Student: What chemical problem does this site on the Mycoplasma DUF386 family protein pose?

Tutor: It mixes oily side chains with charged ones across helices, strands and loops. A binder has to cover the oily parts without leaving polar groups stranded from water. Every structure and outcome here is predicted, and none is measured.

Student: The target is MIYDKIINASNYQFSDDANGQKINRALSLIQLIDINKISAGMTEIMDGIFLVKKDFESNYEEKFGEIHQRTVDIHLYGGDCNEIIYFDNDTKVTKENTLDSFLDKDVAFVKVDEYQNSVILKDGYFALFLPKEFHAPKIADSNLSKINKIIVKIKLD

The starting minibinder is QRLSADELAAFKVRLRAMMPRFFELKDSGELTQEFTEQLKDALNEYLDEAFGSGDAEERWADY

Co-folded model of the target and the binder:
Amino acid sequence: MIYDKIINASNYQFSDDANGQKINRALSLIQLIDINKISAGMTEIMDGIFLVKKDFESNYEEKFGEIHQRTVDIHLYGGDCNEIIYFDNDTKVTKENTLDSFLDKDVAFVKVDEYQNSVILKDGYFALFLPKEFHAPKIADSNLSKINKIIVKIKLD
Amino acid sequence: QRLSADELAAFKVRLRAMMPRFFELKDSGELTQEFTEQLKDALNEYLDEAFGSGDAEERWADY
């Protein structure tokens, strides 16, 4: 995972293969996006790079998150409030921990007993999660039931 | 005044033609601030029109 300021995004260089170049291009594109020009929905801005803006709820008592097999996520501040994103590199998808799985969306929702690590996603920052990395986005403000967030989804080959 | 569906599709084609050139210039060290601002302006105009017109897909809205 990477957590940094958007102004530093193009300092990260992935491999020269097709998948690495797709990630490198997405990191350059997030520096150009005006979040005020985006409303709810999704569009493909480049082949395999999707920009998603959505409202989400995450004030559940259960501890769970998501894992992708072939998708890189870049999480961006949506303009409403700060977000806590829990993550680790130890949690794997198993029969026992899977709450739900959607192959067509490349996502498995998995239960954990404890969260291990966190970052605070705030204005001017991004958080990048590679395939197979567990991440659990949560609303930081307990008085909110929904926040608006932006995700760049990068479909690897 | 919103773009028509045909105008928005044509705008998307033009925007997608600019992006390969942007990355080509960036990789060669020949990218100018002027071209970067042109792409930034085109990208954000497209996003404003695409989401405002309802052309955006909902398939990934869940996660």
């Amino acid at each position: 995972m990477i957590y940094d300021k958007i102004i530093n995004a193009s300092n990260y260089q992935f491999s020269d293969d097709a998948n690495g170049q797709k990630i490198n291009r997405a990191l350059s594109l997030i520096q150009l996006i005006d979040i005020n020009k985006i409303s709810a929905g999704m569009t493909e801005i480049m082949d395999g790079i999707f920009l998603v803006k959505k409202d989400f709820e995450s004030n559940y008592e259960e501890k769970f998150g998501e894992i992708h097999q072939r998708t890189v996520d870049i999480h961006l501040y949506g303009g409403d409030c700060n977000e806590i994103i829990y993550f680790d590199n130890d949690t794997k998808v198993t029969k026992e921990n899977t709450l739900d799985s959607f192959l067509d969306k490349d996502v498995a929702f998995v239960k954990v007993d404890e969260y291990q690590n966190s970052v605070i996603l705030k204005d001017g920052y991004f958080a990048l999660f590679l395939p197979k990395e567990f991440h659990a986005p949560k609303i930081a403000d307990s008085n909110l039931s929904k926040i608006n967030k932006i995700i760049v989804k990068i479909k690897l080959d | 005044q919103r773009l028509s569906a045909d105008e928005l599709a044509a705008f998307k084609v033009r925007l997608r033609a600019m992006m390969p050139r942007f990355f080509e210039l960036k990789d060669s060290g020949e990218l100018t601030q002027e071209f970067t601002e042109q792409l930034k302006d085109a990208l954000n105009e497209y996003l404003d029109e695409a989401f405002g017109s309802g052309d955006a897909e909902e398939r990934w809205a869940d996660y």

What happens with F to M at position 23 and L to F at position 47 of the binder?

Tutor: The pair is predicted to weaken binding greatly. Originally, F23 in the first helix rests on the target's R25, S28, L29 and M46, and L47 in the second meets its I38 and L51. The variant has no reliable pose, so neither mutation can be singled out.

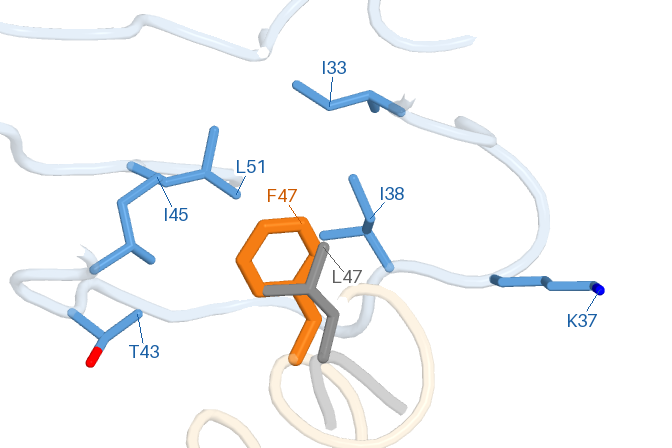
L to F at position 47 near target I38 and L51, with the old side chain gray, the new orange and target residues blue. Each close-up shows one of several predicted models, with close polar atoms joined by dashes; only those that persist from model to model count as bonds in the text.

Student: And F to H at position 23, with L to I at position 47?

Tutor: The predicted effect is negative, again without a trustworthy pose. Polar histidine may suit the target's L29 and M46 poorly, but isoleucine's share is unknown.

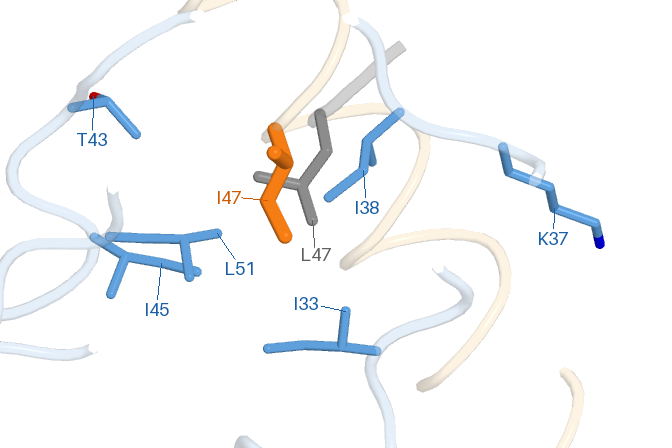
L to I at position 47, beside target I33, I38 and L51.

Student: R to V at position 16, with L to Q at position 47?

Tutor: This is predicted to weaken binding, and the pose is uncertain. Valine cannot make R16's salt bridge with target E44, and glutamine brings an amide to an oily spot. Either could matter.

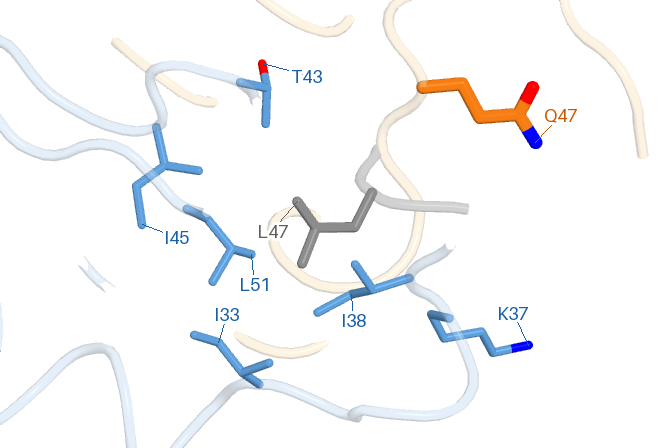
L to Q at position 47, overlaid on the earlier pose near target I38 and L51.

Student: F to M at position 51, with R to P at position 59?

Tutor: Together they are predicted to strengthen binding, giving a new working design. F51 lay along the target from I38 to T43; flexible methionine keeps much of that and reaches its L51, V52 and K53. Position 59 only grazes the target either way, though proline might stiffen the binder's loop.

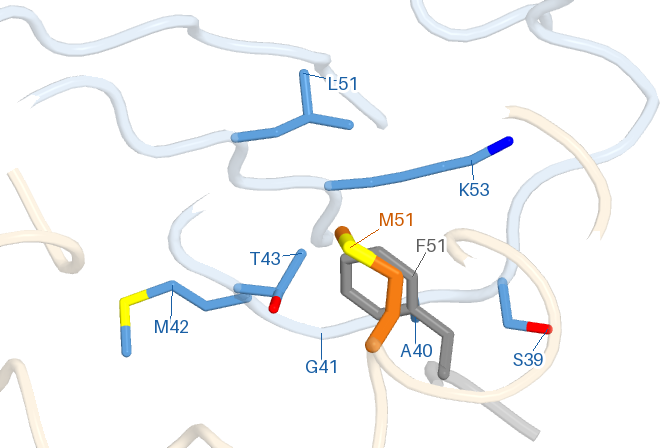
F to M at position 51, among target G41, M42, T43, L51 and K53.

Student: R to F at position 16, with K to R at position 40?

Tutor: The predicted effect is positive, and both carry forward. R16 was by now hardly touching target E44, whereas phenylalanine covers E44, I45 and M46, and the binder's K12 supplies a salt bridge to E44. R40 stays against target L32 and adds a hydrogen bond to Q31's backbone. Either mutation may contribute.

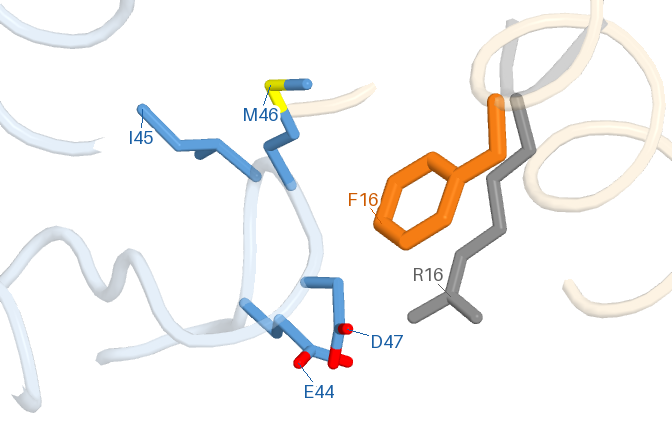
R to F at position 16, beside target E44, I45 and M46.

Student: A to D at position 61, with Y to N at position 63?

Tutor: Predicted binding is essentially unchanged, so the working design stays. D61 trades contact with target M42 for a salt bridge to K105. N63 leaves tyrosine's place on target K105, V107 and F109 for F56, K149 and E66. Gains and losses may cancel.

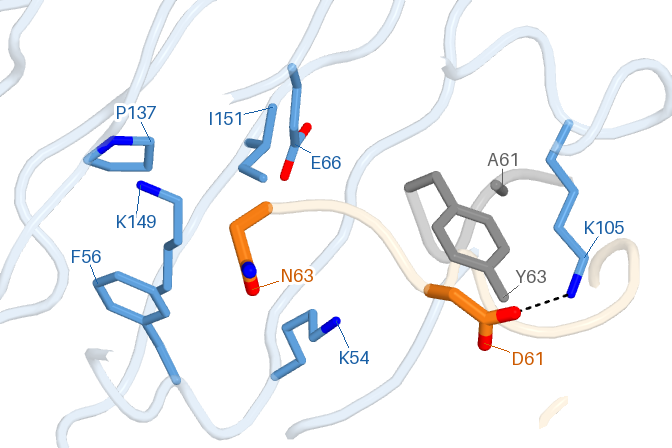
A to D at position 61 and Y to N at position 63, with the old binder overlaid on the new pose near target F56, E66 and K105.

Student: F to S at position 16, with F to Y at position 23?

Tutor: Binding is predicted to weaken. Serine has no lasting target contact, and the K12 salt bridge disappears. Tyrosine merely brushes target S28, perhaps because its hydroxyl fits poorly where phenylalanine sat.

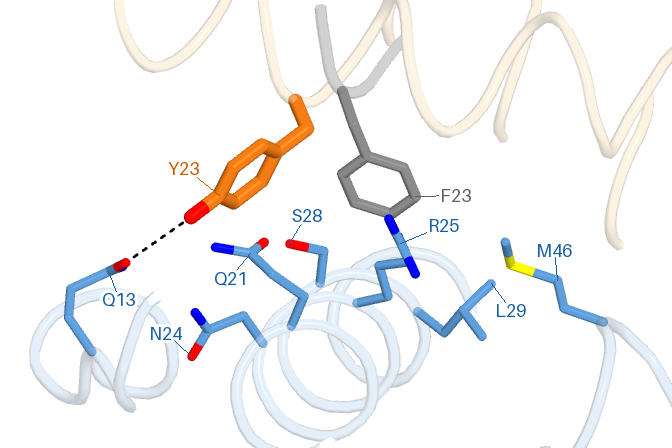
F to Y at position 23, near target R25, S28, L29 and M46.

Student: L to I at position 47, with Y to T at position 63?

Tutor: This variant is predicted to strengthen binding and becomes the working design. Isoleucine keeps leucine's contacts with target I38, I45 and L51 and adds I33 and K37. T63 gives up the ring's packing but retains a backbone hydrogen bond to target K153. Isoleucine's earlier setback may therefore reflect H23 or the different background.

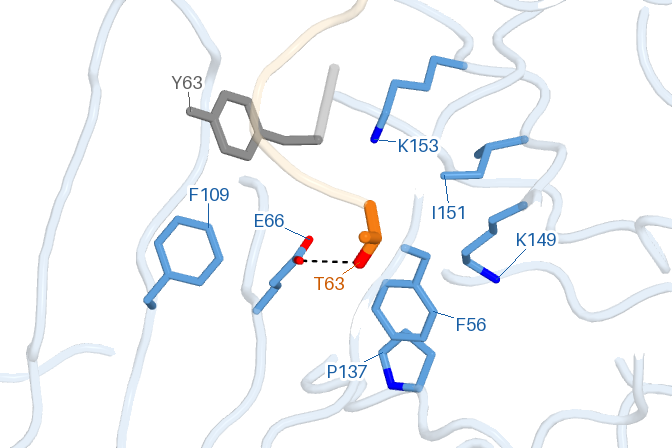
Y to T at position 63, near target F109 and K153.

Student: L to P at position 15, with L to I at position 43?

Tutor: The predicted effect is strongly negative. P15 loses leucine's faint touch on target I45, the binder's I43 meets L32 instead of I45, and the whole pose shifts. Proline lacks the backbone hydrogen a helix needs, so it plausibly distorts the first helix, although it is not tested alone.

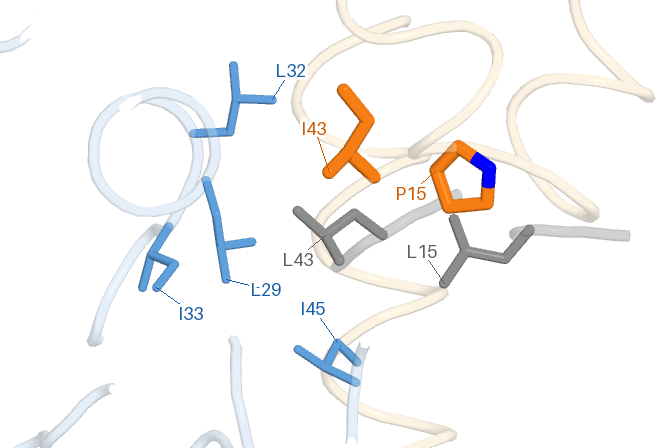
L to P at position 15 and L to I at position 43, near target L32 and I45.

Student: L to M at position 39, with D to E at position 62?

Tutor: The predicted effect is neutral. Methionine covers target L32 as leucine did. E62 settles on target K105, giving up both a salt bridge to K153 and an awkward closeness to negative E66, which may offset each other.

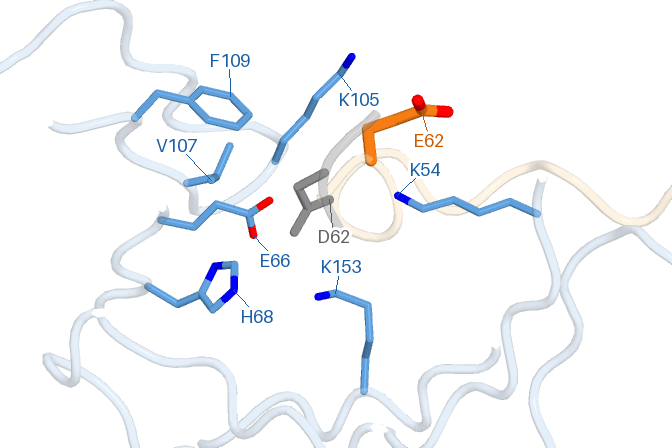
D to E at position 62, near target E66, K105 and K153.

Student: F to N at position 16, with T to N at position 63?

Tutor: These are predicted to weaken binding. N16 no longer holds target E44, I45 and M46, while N63 leaves K153 for F56, K149 and E66. Since N63 appeared earlier in a neutral pair, losing the ring is the likelier cause.

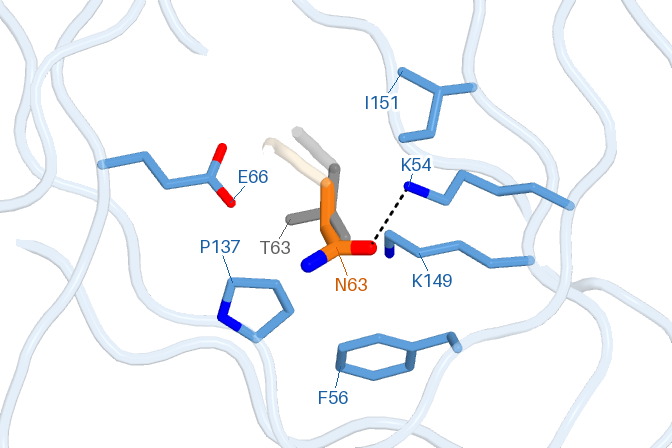
T to N at position 63, near target F56, E66 and K149.

Student: Y to F at position 46, with A to T at position 61?

Tutor: Predicted binding barely moves. Either ring only skims target T43 and E44, and position 61 remains at the fringe near target K54.

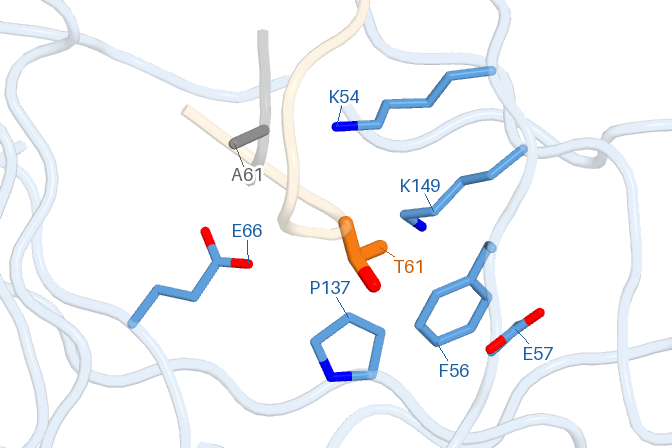
A to T at position 61, with the old binder overlaid on the new pose near target K54 and E66.

Student: L to F at position 43, with A to D at position 61?

Tutor: The effect on predicted binding is negative. F43 extends beyond target I45 to L29, L32 and I33, while D61 makes only glancing contacts. However, the binder's F16 loses target E44 and its I47 loses I33, so the ring may crowd its neighbours.

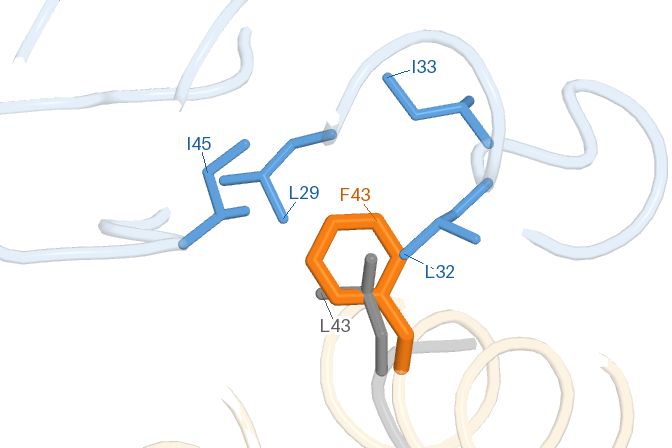
L to F at position 43, among target L29, L32, I33 and I45.

Student: M to A at position 51, with E to R at position 57?

Tutor: No real change in binding is predicted. Alanine keeps only target S39, and R57 loses the packing and backbone hydrogen bond with target M42. The binder's Y46 and D48 gain contacts, but these do not clearly explain the tolerance.

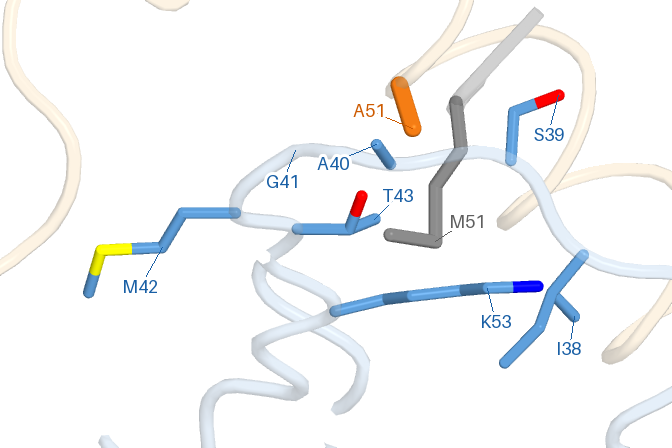
M to A at position 51, near target I38, S39 and T43.

Student: M to L at position 19, with M to N at position 51?

Tutor: Predicted binding holds level. Position 19 switches from target L29 to M46, both oily. N51 hydrogen-bonds to the target backbone at S39, M42 and T43, perhaps making up for methionine's packing on I38 and L51.

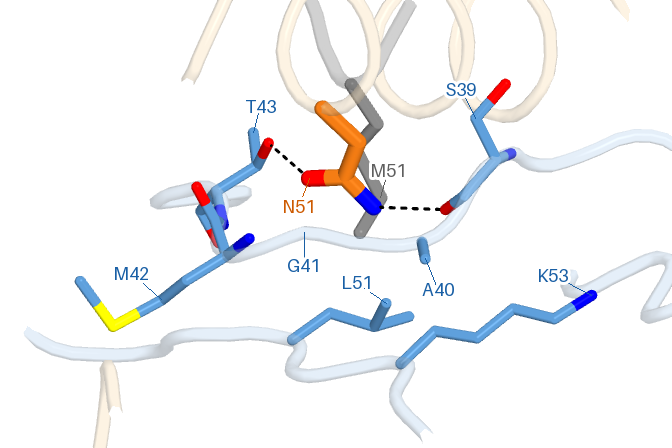
M to N at position 51, beside target S39, M42 and T43.

Student: D to K at position 48, with W to F at position 60?

Tutor: The pair makes little predicted difference. K48 scarcely meets target K37, where aspartate packed, as might be expected of like charges. F60 keeps tryptophan's contacts with target M42, K153 and K155, exchanging K105 for F50.

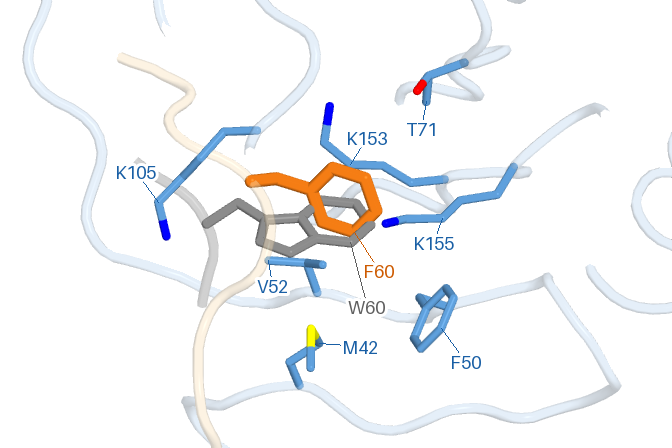
W to F at position 60, near target M42, F50, K153 and K155.

Student: E to K at position 30, with W to F at position 60?

Tutor: Again the predicted effect is neutral. Position 30 has no persistent target contact with either charge. F60 still lies on target M42 and K153, now with V52, suggesting that a smaller ring suffices.

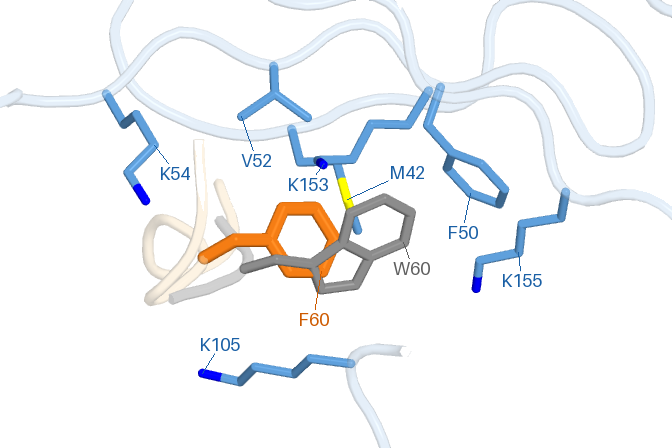
W to F at position 60, near target M42, V52 and K153.

Student: Which design comes out best overall?

Tutor: The working design carrying F16, R40, I47, M51, P59 and T63. It has a confidently modelled interface and is predicted to bind far more strongly than the start. Its sequence is QRLSADELAAFKVRLFAMMPRFFELKDSGELTQEFTEQLRDALNEYIDEAMGSGDAEEPWADT

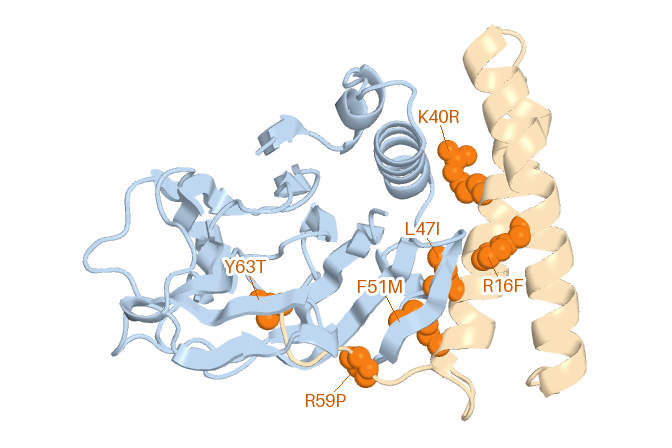
The final complex, with the target pale blue, the binder pale orange and side chains that differ from the start as orange spheres.

Student: So what does this target want from a binder?

Tutor: The predictions favor well-fitted hydrophobic side chains on both helices: F16 over target I45 and M46, F23 against L29 and M46, L43 on I45, and I47 among I33, I38 and L51. Polar partners surround them, with the binder's K12 pairing with target E44, and its N44 bonding to the backbone of L32 and D34. Position 51 accepts methionine, alanine or asparagine, and either tryptophan or phenylalanine serves at 60, against target M42.

They disfavor small or polar residues at 16, replacing F23, phenylalanine at 43 or 47, glutamine at 47, and proline within the first helix. Because the mutations come in pairs, each of those warnings is an inference.